User: Which surface does this 86-residue minibinder cover on its target, the DUF503 domain-containing protein from Thermodesulfobium?

Target: MIRTCLIEFELYFPYIVSIKEHRKIMQAIISNIKKQNISVLEILNKNIRSSTLYLSAVKENEVDIHRLYDYYINFFLDRPDIRLISYNIEIY

Starting binder: SSRKRAILFALIFLQAIEQYEEEGLTLEEMMEKFEVYAKALGFEITEEVEKVAYEFLKAFIDNNLDDQELLEALESNPIFSKLFEQ

Predicted starting complex, target first:
Amino acid sequence: MIRTCLIEFELYFPYIVSIKEHRKIMQAIISNIKKQNISVLEILNKNIRSSTLYLSAVKENEVDIHRLYDYYINFFLDRPDIRLISYNIEIY
Amino acid sequence: SSRKRAILFALIFLQAIEQYEEEGLTLEEMMEKFEVYAKALGFEITEEVEKVAYEFLKAFIDNNLDDQELLEALESNPIFSKLFEQ
């Protein structure tokens, strides 16, 4: 059954000192996500060291949505430059 | 929450743009695909909503609107406010 989702990641950037560094890191990540046919939107905060990232995708089944979710959870957990503060998913 | 619904709407909008760019569709064709996605997720697309969404789509494609500005416009425009209160 075809499913859609809304994925939310709360991200913290402990080592950056400028918004330019934040944008450089996130532009690379966002560009790669878009190449995977995943819709993505970043919400910037006043704190240059934090942001919220939303992903949405359409998949043929719920298993593929969970695989995508797990993939990006691990992607952010494995990075030394970003701390994954929280994550959530809604499936439709 | 109304904020999550606005974000979901913006994401559908952005997805429609990315798919249309790959296929070389017209603005009208992009709008039709967007409406199908939005209605499938429970958004009521009235003629008034459709007209404003079309103008946002055009502005985005013309590089006169970015994704942050799109979300802000969706959240501040009263035409969309009832749409997101679900």
């Amino acid at each position: 059954m075809i499913r859609t989702c809304l994925i939310e990641f709360e991200l913290y950037f402990p080592y950056i000192v400028s918004i330019k560094e934040h944008r450089k890191i996130m532009q690379a990540i966002i560009s790669n996500i878009k190449k995977q046919n995943i819709s993505v939107l970043e919400i910037l905060n006043k704190n240059i060291r934090s942001s919220t990232l939303y992903l949405s995708a359409v998949k043929e089944n719920e298993v593929d949505i969970h695989r995508l979710y797990d993939y990006y959870i691990n992607f952010f957990l494995d990075r030394p430059d970003i701390r994954l503060i929280s994550y959530n998913i809604e499936i439709y | 929450s109304s904020r999550k619904r606005a974000i979901l709407f913006a994401l559908i909008f952005l997805q429609a743009i990315e798919q249309y760019e790959e296929e070389g569709l017209t603005l009208e064709e992009m709008m039709e695909k967007f409406e199908v996605y939005a209605k499938a997720l429970g958004f009521e697309i009235t003629e008034e909503v459709e007209k404003v969404a079309y103008e946002f789509l055009k502005a985005f494609i013309d590089n006169n609107l970015d994704d942050q500005e799109l979300l802000e416009a969706l959240e501040s425009n009263p035409i969309f406010s009832k749409l997101f209160e679900q």

Reply: It lies across a face of β-strands that mixes hydrophobic and small polar side chains. All structures and binding outcomes here are predictions, with no measured affinities behind them.

Binder helix 1 places L11 against target S39, V40, L41 and S56, while helices 2 and 4 add flanking contacts. Each variant is built from, and compared with, the best design so far, called the reference.

User: What happens with L11→A/Q15→H in helix 1?

Reply: This variant comes out far behind in the prediction. It has no reliable pose, so its contacts are unknown. Alanine probably leaves the space filled by binder L11 empty, although the effect of replacing the loosely engaged Q15 cannot be separated.

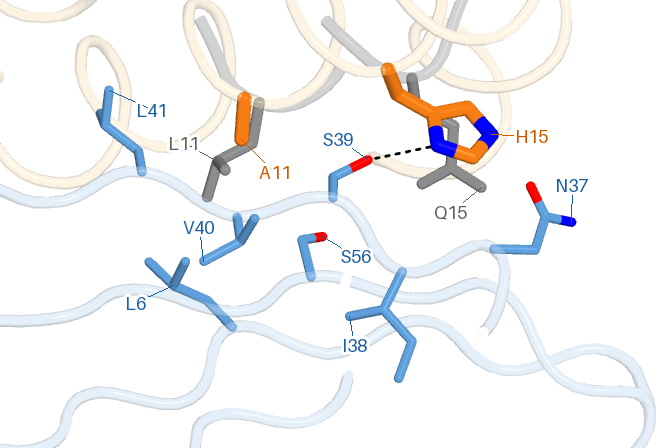
L11→A/Q15→H near target S39, L41 and S56, with old side chains gray, new ones orange and target residues blue. Each close-up shows one of several predicted models, with close polar atoms joined by dashes; the description keeps to bonds found in a majority of the models.

User: And Q15→D/D67→V?

Reply: It is expected to be a weaker binder. Binder Q15 skims target S39, S56 and A57, and D67 in helix 4 rests on target L41. The variant cannot be placed with confidence, leaving the cause open.

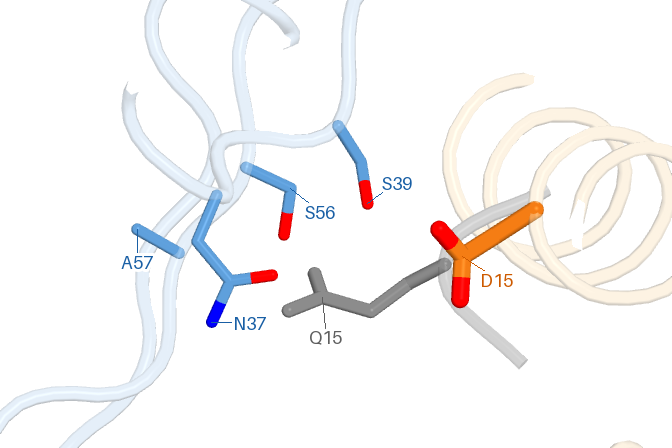
Q15→D beside target N37, S39, S56 and A57.

User: What about L41→G in helix 2?

Reply: It comes out far ahead in the prediction and becomes the reference. Leucine presses against target T4 and Y92, whereas glycine hardly reaches them. Binder K4 and D67 gain salt bridges to target E8 and K34 respectively, and binder A40 meets target I2. Removing bulk may let the helices settle more favorably.

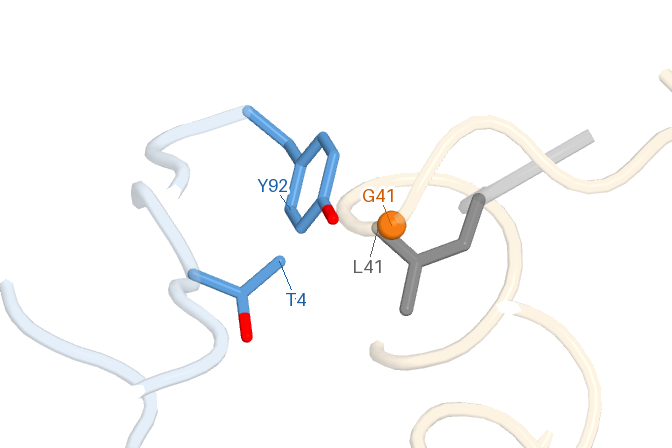
L41→G opposite target T4 and Y92.

User: How does Q15→H/Q68→N fare?

Reply: A stronger binder is expected, so both replacements carry forward. Their own contacts do not explain it: binder H15 remains loosely engaged, and N68 in helix 4 loses glutamine's hydrogen bond to the target E42 backbone. The benefit may come through binder Y37, which gains contact with target T4 and hydrogen bonds to S56 and the A57 backbone.

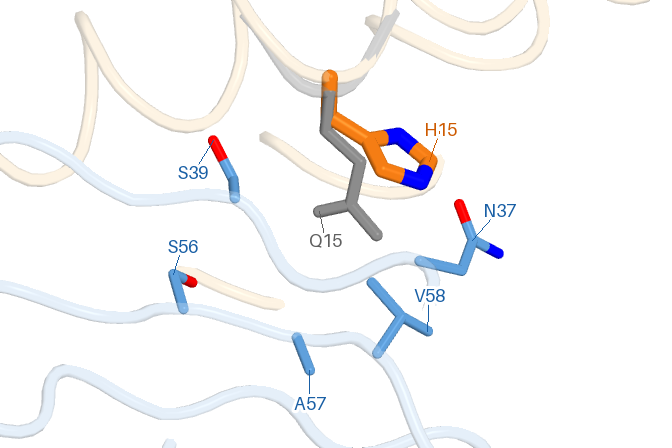
Q15→H near target N37, S39 and V58.

User: What does R5→D/V36→Y do?

Reply: The prediction puts it far behind. In helix 1, aspartate gives up arginine's faint contact with target Y92; in helix 2, tyrosine engages target I2 more than valine does. Binder Y37 loses its recently gained contacts, which may matter more, but either replacement could be responsible.

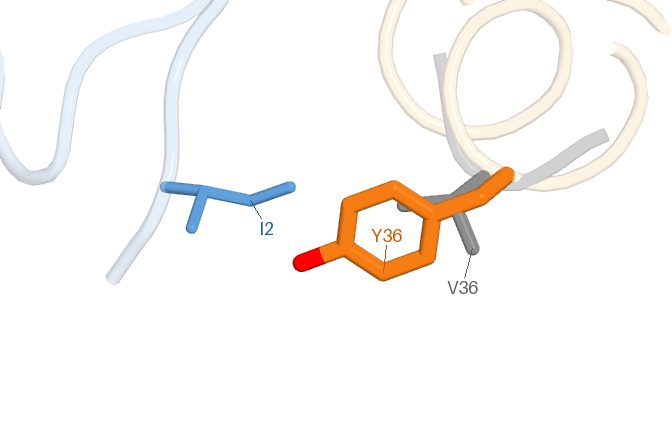
V36→Y beside target I2.

User: And L11→F/V36→I?

Reply: This is expected to be a much weaker binder. Phenylalanine reaches additional target residues, L6 and L55, but loses the backbone hydrogen bond to target S39. Isoleucine loses valine's slight touch on target I2, and the salt bridge from binder E18 to target K34 disappears. The larger ring plausibly shifts helix 1, so touching more residues need not mean fitting better.

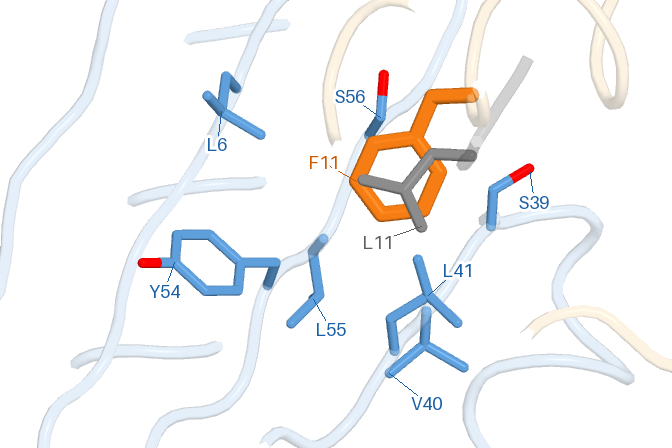
L11→F among target L6, S39, L41 and Y54.

User: What about Y37→T/A40→I in helix 2?

Reply: It comes out about level in the prediction, and the reference stays. Threonine loses tyrosine's hydrogen bonds and only grazes target V58. Isoleucine contacts target R3 and T4, where alanine meets I2 and T4. The replacements might offset each other, or the tyrosine's bonds may be dispensable.

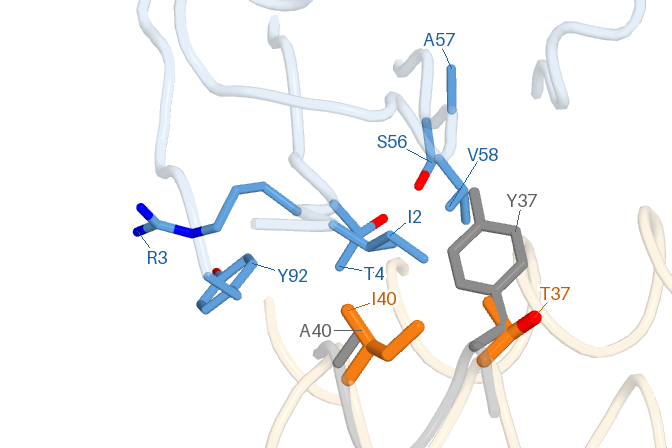
Y37→T/A40→I near target I2, R3, T4 and V58.

User: How does L8→Y/N68→S compare?

Reply: It falls behind in the prediction. Tyrosine in helix 1 retains leucine's contacts with target L6 and Y92 and adds a hydrogen bond to target T4, while serine loses asparagine's marginal contacts. Elsewhere, binder E18 loses its salt bridge and Y37 loses hydrogen bonds, possibly outweighing that addition.

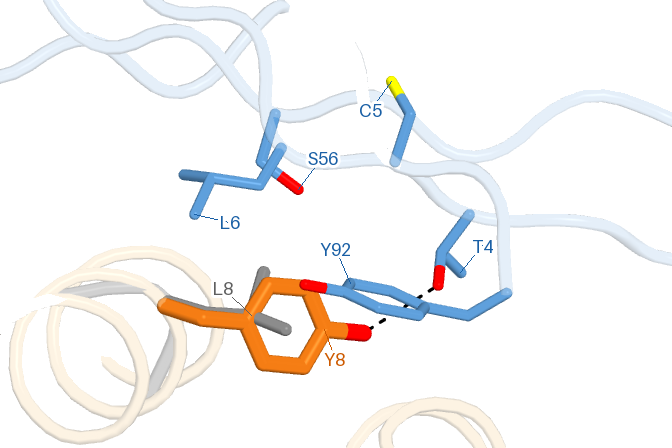
L8→Y near target T4, L6 and Y92.

User: And I7→N/G41→F?

Reply: A much weaker binder is expected, with no dependable pose. Binder I7 in helix 1 normally leans on target Y54, a partner less suited to polar asparagine. Phenylalanine also restores bulk where removing leucine helps. Either could account for the decline.

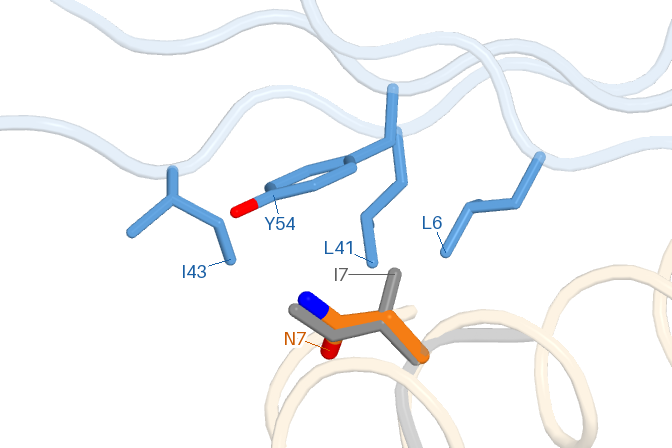
I7→N, laid onto the earlier design's pose, near target L41, I43 and Y54.

User: What follows from R5→A/G41→D?

Reply: This one lands far behind in the prediction. Alanine has no lasting target contact, while aspartate hydrogen-bonds to target T4, which glycine scarcely reaches. However, binder K4 loses its bridge to target E8, and binder Y37 loses contacts too. Together with the leucine and phenylalanine results, this suggests little room at binder position 41.

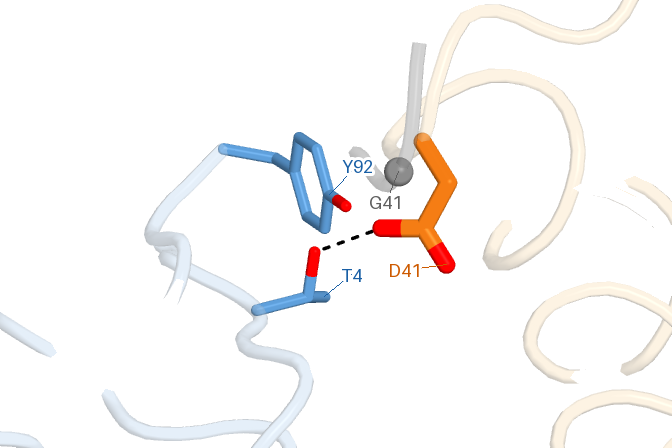
G41→D opposite target T4 and Y92.

User: What about L11→H/Y37→H?

Reply: It is expected to be a far weaker binder, and its placement is uncertain. Polar histidine probably substitutes poorly for binder L11 against target V40, L41 and Y54. At binder position 37 it also lacks tyrosine's reach toward target S56 and A57, so the blame may be shared.

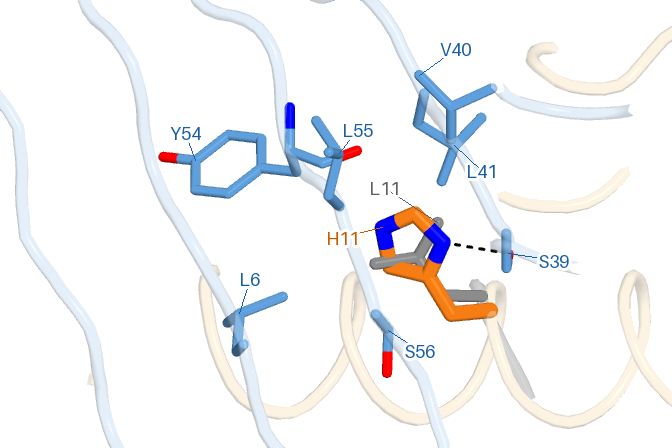
L11→H among target S39, V40, L41 and Y54.

User: And Y37→R alone?

Reply: That comes out behind in the prediction. Arginine keeps contact with target V58 but loses those with T4, S56 and A57. A flexible, charged side chain seems less suited to this uncharged patch than tyrosine.

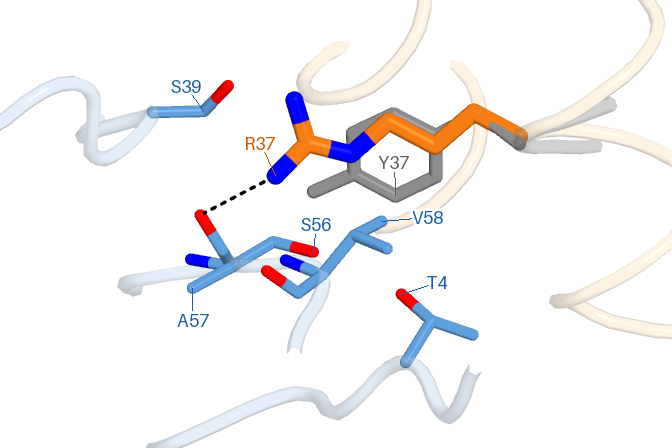
Y37→R near target T4, S56, A57 and V58.

User: How about L8→V?

Reply: The variant is expected to be a weaker binder. Valine still meets target L6 and Y92, so its own contacts do not explain why. Binder H15 gains contact with target N37 while binder Y37 loses hydrogen bonds, suggesting that the shorter, branched side chain alters how the binder sits.

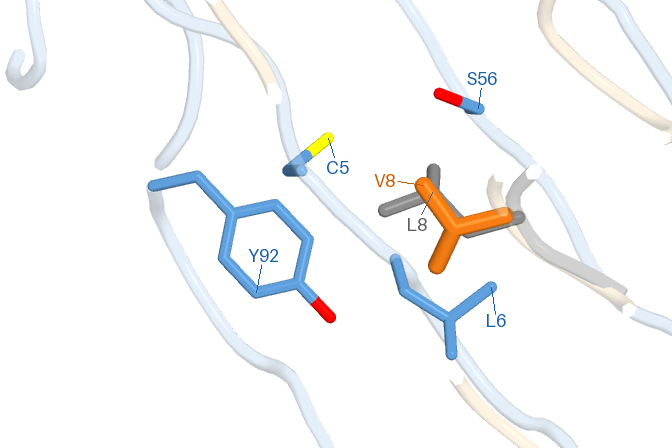
L8→V beside target L6 and Y92.

User: What happens with L8→H/E18→M?

Reply: It comes out ahead in the prediction, and both replacements join the reference. Histidine preserves contact with target L6 and Y92 and adds hydrogen bonds to target T4, S56 and the C5 backbone. Its compact, polar ring appears to suit this mixed surface. Farther along helix 1, methionine trades glutamate's salt bridge for packing against target K34, N37 and I38.

Binder H15 also gains a bond to the target N37 backbone, although binder K4 loses its bridge to target E90 and binder Y37 loses contacts with target T4 and S56. Neither replacement can take sole credit.

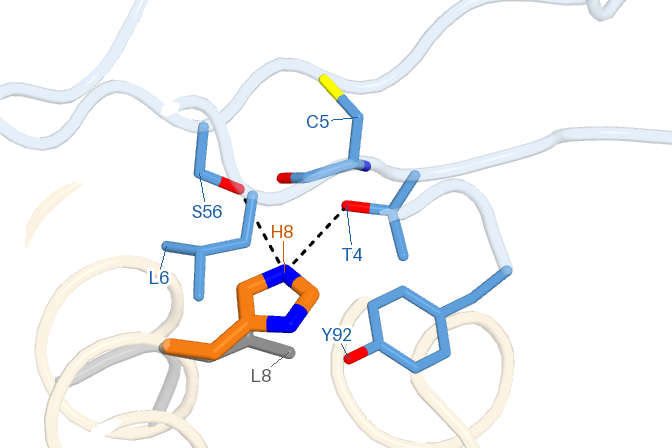
L8→H among target T4, C5, L6, S56 and Y92.

User: And R5→K/L14→V, both in helix 1?

Reply: The prediction places it behind. Lysine loses arginine's faint touch on target Y92, and valine settles against target S39, where leucine brushes S39 through L41. Binder H15 loses its bond to the target N37 backbone and its contacts with target A57 and V58, a possible source of the cost.

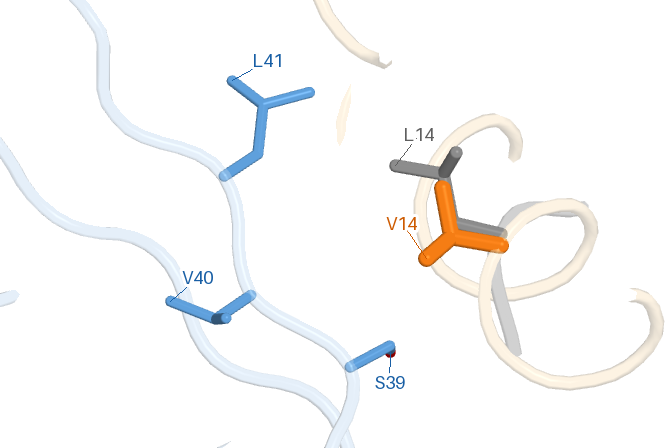
L14→V near target S39, V40 and L41.

User: What does reverting with H15→Q do?

Reply: Predicted binding is about unchanged, so histidine stays. Glutamine keeps the bond to the target N37 backbone but loses histidine's other contacts, and binder Q19 loses its bond to target N37. Reaching that backbone may be enough in this setting.

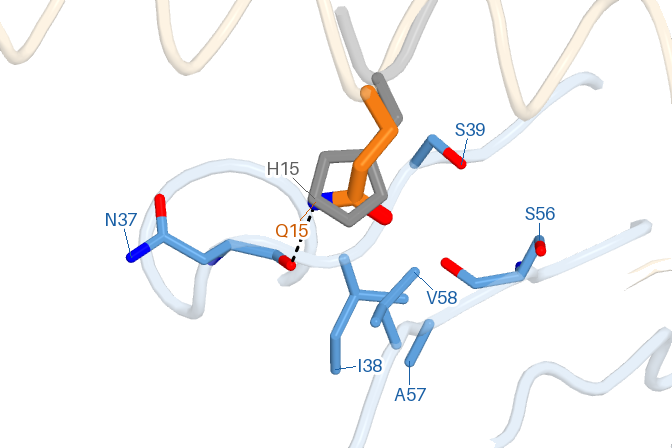
H15→Q near target N37, S39, A57 and V58.

User: How does V36→K/D62→N fare?

Reply: It roughly ties in the prediction and is not kept. Lysine's long chain lies against target I2, which valine only grazes. Binder position 62, in helix 3, makes no persistent target contact either way, and binder Q19 again loses its hydrogen bond.

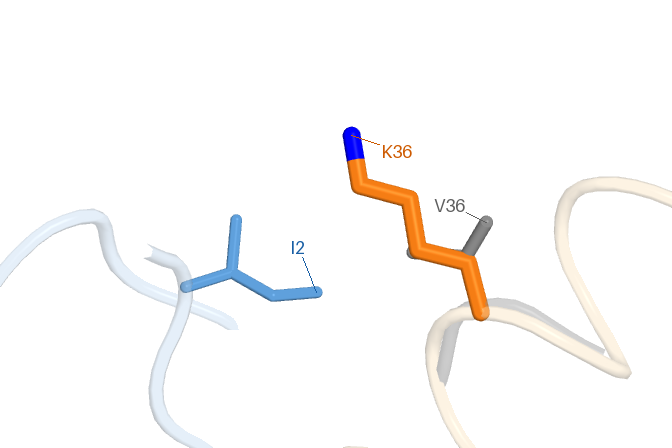
V36→K beside target I2.

User: And V36→K by itself?

Reply: Again the prediction is about level, and the reference stands. Lysine makes the same contact with target I2, so neither that contact nor D62→N appears to matter much.

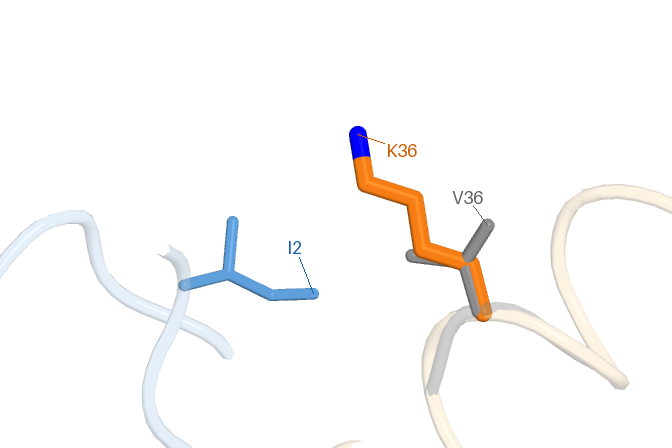
V36→K alone, next to target I2.

User: What about H8→W?

Reply: This is expected to be a much weaker binder. Tryptophan spreads over target T4, C5, L6, E90 and Y92 but makes none of histidine's hydrogen bonds. Binder H15 also loses its bonds to target N37, and binder L11 loses contact with target L55. The ring is probably too large to preserve the surrounding fit.

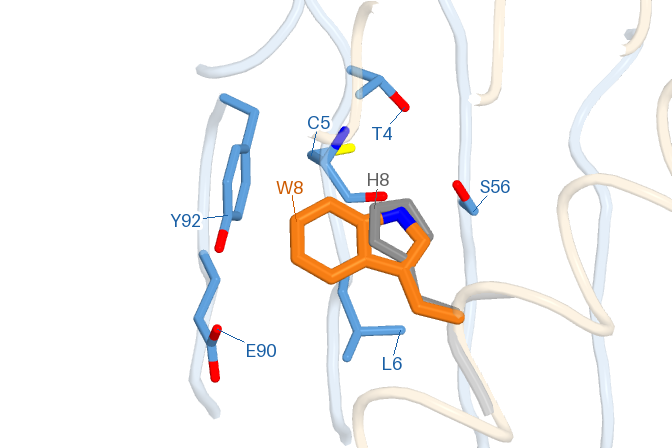
H8→W among target T4, C5, L6, E90 and Y92.

User: Which design is best overall?

Reply: The one carrying L8→H/Q15→H/E18→M/L41→G/Q68→N. It comes out far ahead of the start in the prediction, with a confidently modelled interface.

Final binder: SSRKRAIHFALIFLHAIMQYEEEGLTLEEMMEKFEVYAKAGGFEITEEVEKVAYEFLKAFIDNNLDDNELLEALESNPIFSKLFEQ

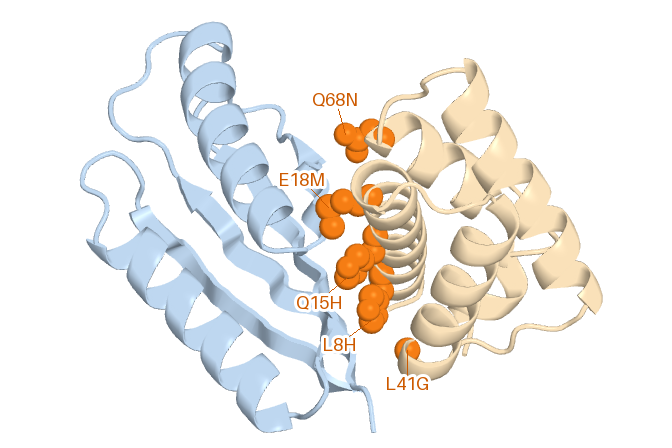
The whole final complex, with the target pale blue, the binder pale orange and side chains that differ from the start as orange spheres.

User: What does this target want from a binder?

Reply: The predictions favor an interface carried by helix 1. At binder position 11 they favor leucine, a medium-sized hydrophobic residue, although its alternatives all appear alongside other replacements. At position 8 they favor histidine, which combines packing with hydrogen bonds to target T4, C5 and S56. Binder position 15 accepts histidine or glutamine for bonding to target N37, and methionine at binder position 18 is favored in combination with H8. Binder K4 pairs with target E8, and binder I7 covers target Y54.

In helix 2, glycine at position 41 gives the clearest single gain, while binder Y37 and A40 meet target V58 and I2. In helix 4, binder D67 rests on target L41, and binder N68 bonds to the target E42 backbone in the final model.

The predictions argue against bulk at binder position 41, valine or large rings at 8, arginine at 37 and departures from leucine at 11. An added contact is best judged together with what the rest of the interface loses.